Substitutions in a nanobody against a PIN domain protein

The target is a PIN domain protein from Verrucomicrobiota: MSAGLIIDTGPIVALLNRADTWHEWTVERLTQSSPPLITCEAVLSEAFFILSSVRCGTERLSDAIRSGAILCRFDLAAQTAPVCGLLTKYADVPMSLADACLVRMSELNPGLPILTLDSDFRVYRRNGRQVIPAVLP

Starting nanobody, numbered sequentially like the target: QVQLVESGGGLVQPGGSLRLSCAASGFFLFFDIMIWVRQAPGKGPEWIAYISPVGSAFRDDSTKGRFTISRDNAKNTLYLQMTSLKPEDTALYYCARMDYGTYYFDYRGPGTQVTVSS

The two are predicted to dock like this:
Amino acid sequence: MSAGLIIDTGPIVALLNRADTWHEWTVERLTQSSPPLITCEAVLSEAFFILSSVRCGTERLSDAIRSGAILCRFDLAAQTAPVCGLLTKYADVPMSLADACLVRMSELNPGLPILTLDSDFRVYRRNGRQVIPAVLP
Amino acid sequence: QVQLVESGGGLVQPGGSLRLSCAASGFFLFFDIMIWVRQAPGKGPEWIAYISPVGSAFRDDSTKGRFTISRDNAKNTLYLQMTSLKPEDTALYYCARMDYGTYYFDYRGPGTQVTVSS
Repeated sequence: MSAGLIIDTGPIVALLNRADTWHEWTVERLTQSSPPLITCEAVLSEAFFILSSVRCGTERLSDAIRSGAILCRFDLAAQTAPVCGLLTKYADVPMSLADACLVRMSELNPGLPILTLDSDFRVYRRNGRQVIPAVLP
Repeated sequence: QVQLVESGGGLVQPGGSLRLSCAASGFFLFFDIMIWVRQAPGKGPEWIAYISPVGSAFRDDSTKGRFTISRDNAKNTLYLQMTSLKPEDTALYYCARMDYGTYYFDYRGPGTQVTVSS
């Protein structure tokens, strides 16, 4: 079992859109980590929507999922209570469903950092009060 | 910055085998379309095979069955395994990254020489 990385919407979009401001930053950070890249359906839904306006963006994301380059490893149905708890706790930020799922993924995979462009991950906490290991610009 | 560096070429006898490597930096091979191309003396460039996140294809039967394209995502390295080598396989072999939509090369390596002779 290799180490992995939890990946947010921003870096997925930046990775697959070479014109994105954060493309080179994202590539550099991914070269410093081990596969796999894991995420959740809420993030993938956001990424598909954004990439729909990028040339070949949805094709590239589809290929990444089909190949296993990006893995969906989150069962929201099994995690409803803690996810909804996080949404209530952070309603005033506000917290997206994707963010709540990623925080829960960090709780379930404590050794895996979150790669994100969203500074709100400096505000969110896991397991009540713990700082989330995150890689941000 | 993007860089591709090939290795593994050399002198080999007919019927022999070689494995060419293409080490990549500045991007992940896993998310891109990669291609092997060769250029024999006095001839134009000839693409051999490409590999994408979801599959691979060979240009024609002359190399199909003798060559295998693969990659090691942990090492960010593309491979061309060549077997049953013939004198007509003598060429400069290089790897390139292809644009996803247009299939033009946006980066290529300097290449590695393969010479098949007795």

All structures and binding outcomes here come from computed models of the complex and their evaluation, not from measurement.

1. V54N, in CDR2, makes predicted binding much weaker than that of the starting design, which remains the running best. Val54 rests against Asp63 and Arg66 on a target helix, whereas the asparagine variant cannot be placed reliably. A nonpolar surface may fit against these side chains better than an amide, which is costly to remove from water.

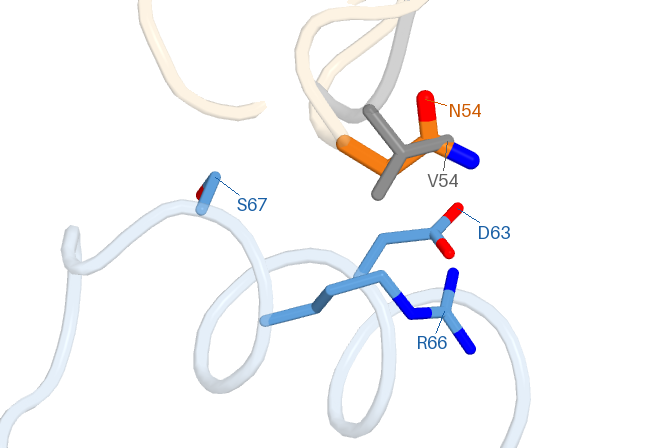
V54N near target Asp63, Arg66 and Ser67, with the old side chain gray, the new one orange and the target residues blue. The close-ups each come from a single predicted structure, whose polar contacts are dashed; the text goes by what most predictions agree on, which may be fewer bonds.

2. With D99N, in CDR3, predicted binding is far weaker. Asp99 forms a salt bridge with Arg55 in a target loop, and the variant has no dependable binding position. Asparagine keeps nearly the same shape, so the lost negative charge is the likely cause.

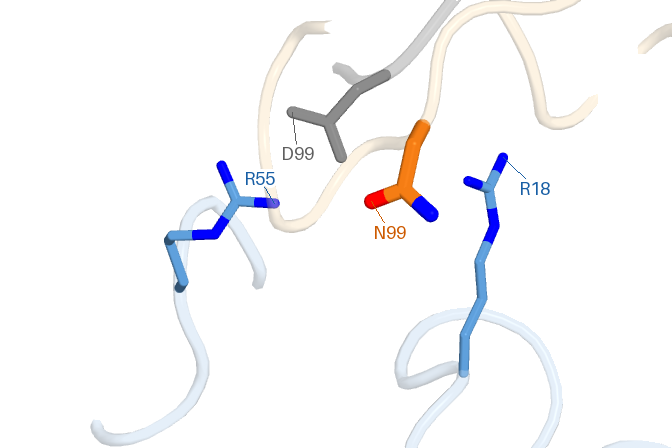
D99N overlaid on the earlier design's pose, with target Arg18 and Arg55.

3. D32E, in CDR1, strengthens predicted binding and becomes the running best. Both acids form salt bridges with target Arg18 and Arg60, and the binder's Phe28 now also contacts target Val27. Glutamate's extra methylene may let the loop settle more comfortably while still reaching both arginines.

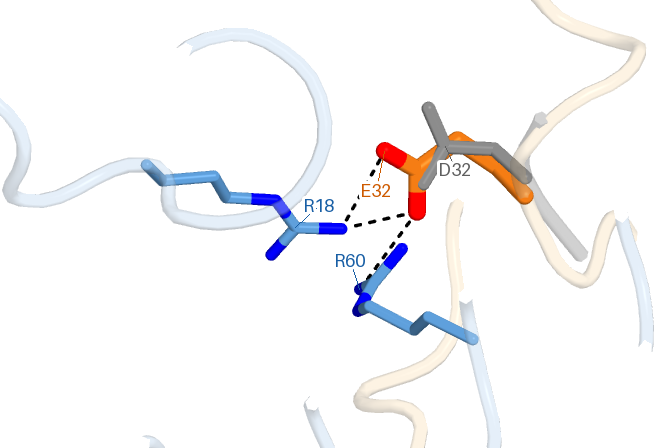
D32E with target Arg18 and Arg60.

4. Predicted binding weakens sharply with P53G, in CDR2. Pro53 lies against target Asp63, but the glycine variant's placement is uncertain. Glycine removes both the ring's contact surface and its restraint on the backbone, and either loss could matter.

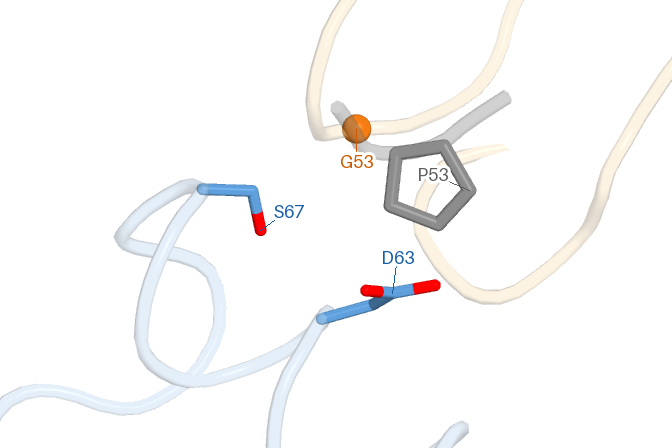
P53G beside target Asp63 and Ser67.

5. The CDR3 pair R97M/Y100D gives much weaker predicted binding. In the running best, Arg97 touches target Arg18 despite their like charges, while Tyr100 lies against target Cys56, Glu59 and Arg60 and hydrogen-bonds to Asp63. The variant yields no trustworthy complex. Replacing a broad ring with a short acid near two target acids is plausibly costly, but this round cannot separate the two substitutions.

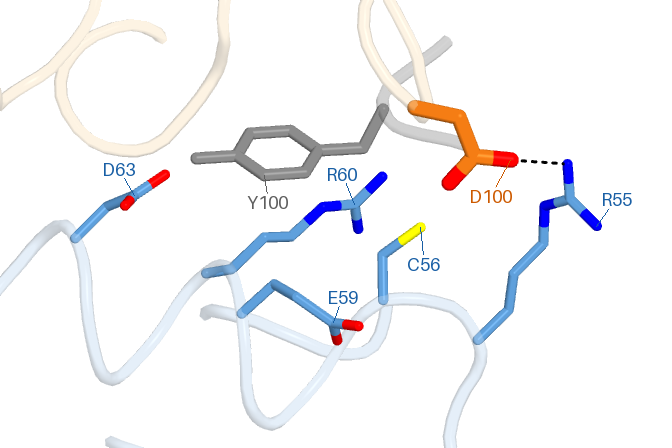
Y100D with target Arg55, Cys56, Glu59, Arg60 and Asp63.

6. G101K, also in CDR3, leaves predicted binding far weaker. Gly101 only grazes target Arg55 and Cys56, and the lysine variant finds no clear way to dock. A long, positive side chain could crowd this loop or repel Arg55, or CDR3 may need a backbone shape that glycine adopts more easily.

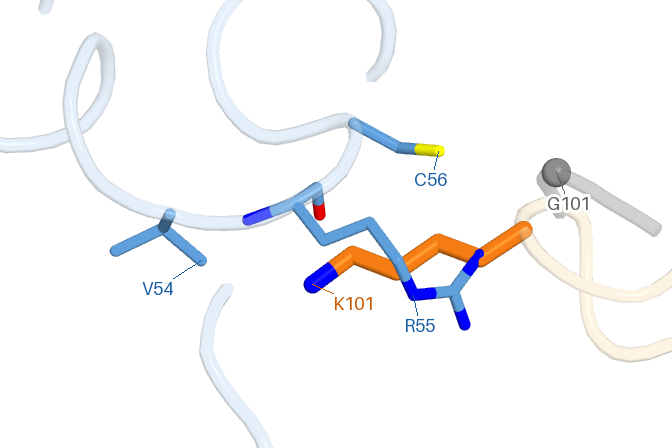
G101K overlaid on the earlier design's pose, with the target's Val54, Arg55 and Cys56.

7. F28L, in CDR1, gives stronger predicted binding and joins D32E in the running best. Phe28 contacts Val27, Leu30 and Thr31 on a target helix, while Leu28 keeps only Leu30 and Thr31. The smaller hydrophobic side chain may fit with less strain, though the contacts alone do not explain the gain.

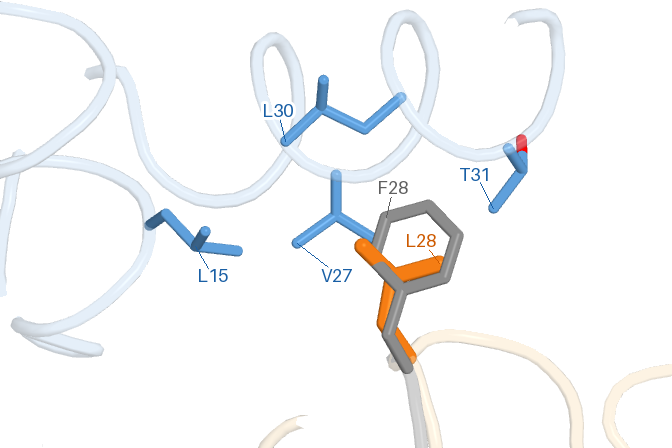
F28L with target Leu15, Val27, Leu30 and Thr31.

8. P53N makes predicted binding much weaker. Asn53 keeps proline's contact with target Asp63 and adds one with Ser67, but the binder's Phe30 loses its own contact with that serine. Together with the glycine result, this suggests that proline's shape or rigidity matters more than simply touching Asp63.

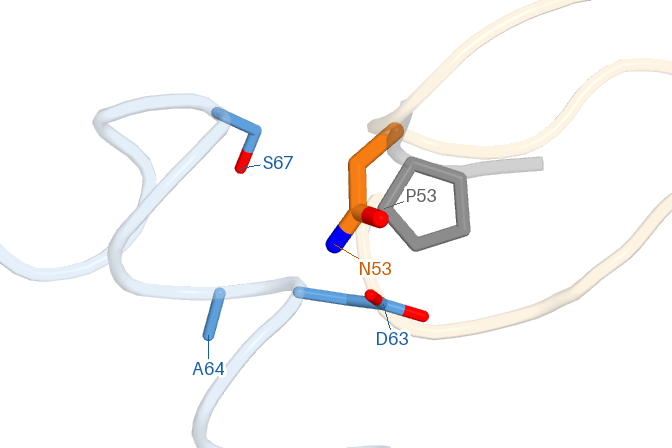
P53N near target Asp63, Ala64 and Ser67.

9. With E32K, predicted binding is far weaker. Glu32 pairs with target Arg18 and Arg60, whereas the lysine variant cannot be positioned with confidence. Reversing the charge probably turns attraction to both arginines into repulsion.

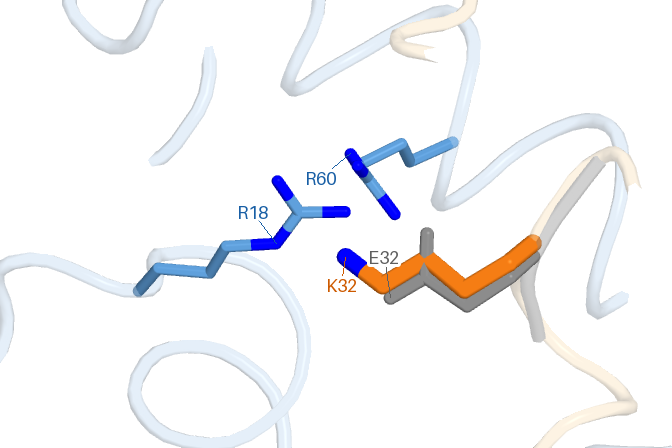
E32K overlaid on the earlier design's pose, with target Arg18 and Arg60.

10. M98A/F105I, in CDR3, strengthens predicted binding, and both substitutions are carried forward. Neither position touches the target consistently before or after, so direct contacts offer no explanation. The smaller side chains might alter how the loop folds against the nanobody, but their separate contributions are unknown.

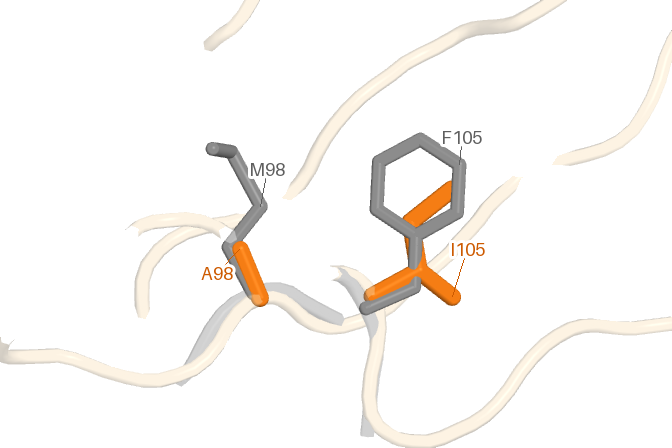
M98A/F105I, with no target residue close enough to be drawn.

11. Y100A greatly weakens predicted binding. Alanine lacks both the ring that covers target Cys56, Glu59 and Arg60 and the hydroxyl suited to bonding with Asp63, and the modelled complex becomes unreliable. Unlike round 5, this round isolates the importance of the tyrosine side chain.

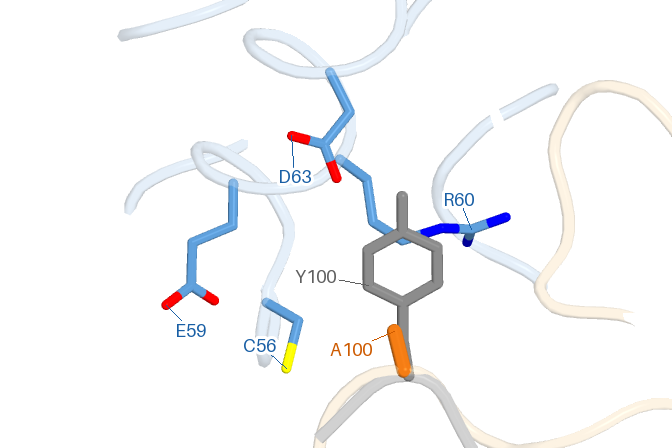
Y100A with target Cys56, Glu59, Arg60 and Asp63.

12. For Y100I, predicted binding is much weaker than for the running best. Ile100 retains the contacts with target Cys56 and Arg60 but loses the one with Glu59 and the hydrogen bond to Asp63. Hydrophobic bulk apparently replaces only part of what tyrosine supplies.

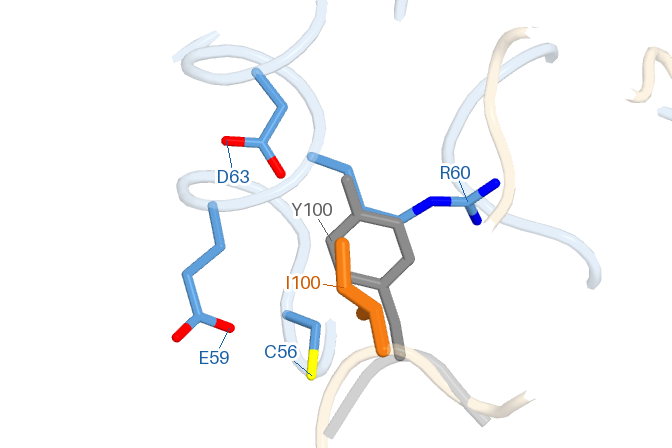
Y100I with target Cys56, Glu59, Arg60 and Asp63.

13. Y100R also gives far weaker predicted binding. Arg100 still touches target Cys56 and Arg60, loses Glu59, and replaces the hydrogen bond to Asp63 with a salt bridge. That charge pair does not appear to make up for the aromatic ring, perhaps partly because it brings a positive side chain alongside target Arg60.

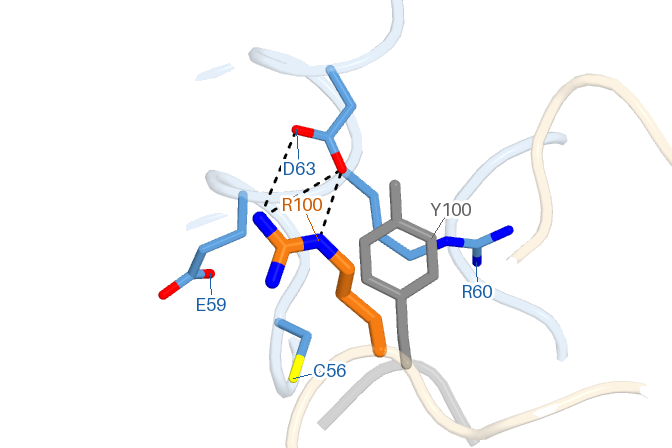
Y100R with target Cys56, Glu59, Arg60 and Asp63.

14. P53S/R97E weakens predicted binding by a wide margin. Where proline sits against target Asp63, Ser53 only brushes Asp63, Ala64 and Ser67. Glu97 turns the like-charge contact with target Arg18 into a salt bridge, but the binder's Asp106 loses its bridge to that same arginine, so one pairing merely replaces another. Losing proline could account for the result, as in rounds 4 and 8, although neither substitution is tested alone.

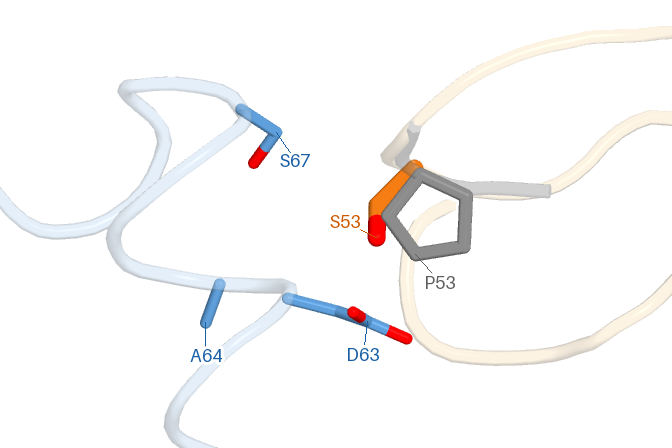
P53S near target Asp63, Ala64 and Ser67.

15. Y104E/D106E, in CDR3, makes predicted binding stronger and becomes the running best. Glu106 preserves aspartate's salt bridge with target Arg18, and position 104 has no persistent target contact as either residue. The longer acid may reach Arg18 more easily, or the added negative charge may suit this arginine-rich surface. The gain can be assigned only to the pair.

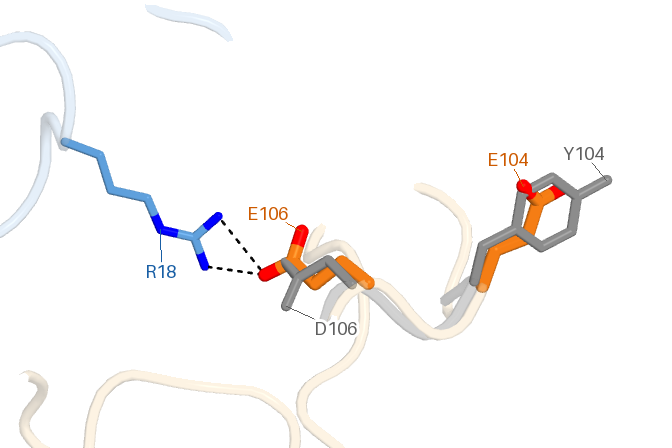
Y104E/D106E with target Arg18.

16. With V54D/Y100E, predicted binding is much weaker, and the running best stands. Asp54 still touches target Asp63 and exchanges valine's packing against Arg66 for a salt bridge. Glu100 trades tyrosine's packing and hydrogen bond for a salt bridge with target Arg60, and the binder's Pro53 gains a backbone hydrogen bond to target Ser67. Both new acids, however, lie close to target Asp63. Repulsion and lost packing probably outweigh the new bonds, with each substitution's share unresolved.

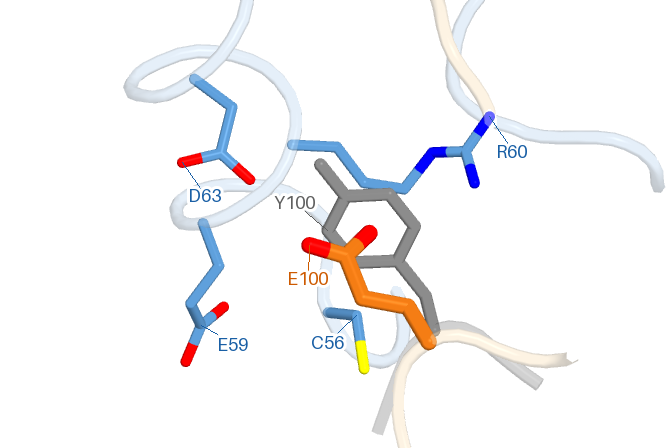
Y100E with target Cys56, Glu59, Arg60 and Asp63.

The best design overall comes from round 15 and carries F28L/D32E/M98A/Y104E/F105I/D106E. Its predicted binding is far stronger than that of the starting design, and its interface is modelled with confidence.

Final sequence: QVQLVESGGGLVQPGGSLRLSCAASGFLLFFEIMIWVRQAPGKGPEWIAYISPVGSAFRDDSTKGRFTISRDNAKNTLYLQMTSLKPEDTALYYCARADYGTYEIEYRGPGTQVTVSS

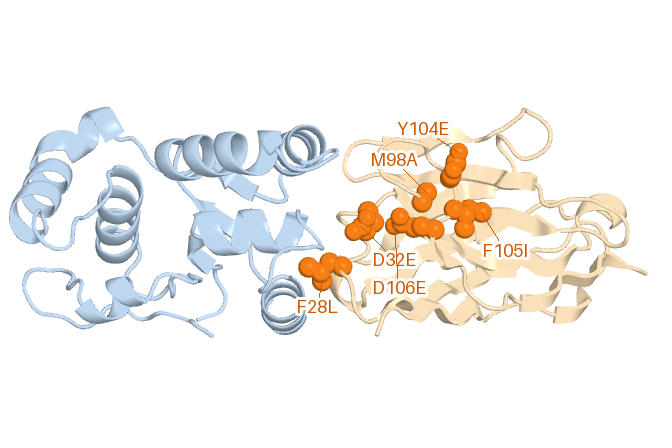
The whole final complex, with the target pale blue, the binder pale orange and the side chains that differ from the start as orange spheres.

Against this target, the predictions favor a binder whose acids meet the target's arginines: Glu32 with Arg18 and Arg60, Asp99 with Arg55, and Glu106 with Arg18. Glutamate is preferred to aspartate at position 32. In CDR1, leucine is preferred to phenylalanine at position 28, against target Leu30 and Thr31. Two binder aromatics that are never varied complete this patch: Phe30 contacts target Ser67 and Ala69, and Phe31 contacts target Leu15, Ala64 and Ala69 and makes a backbone hydrogen bond to Arg60.

Around target Asp63, the predictions favor uncharged side chains of particular shape: rigid Pro53, compact Val54, and Tyr100 with its combination of ring and hydroxyl. Nearby, Gly101 is preferred to lysine, while M98A/F105I and Y104E/D106E are supported only as pairs. The models argue against a positive charge at binder position 32, neutralizing Asp99, placing acids beside target Asp63, and giving up Pro53, Val54 or Tyr100, even when the replacement offers a new salt bridge.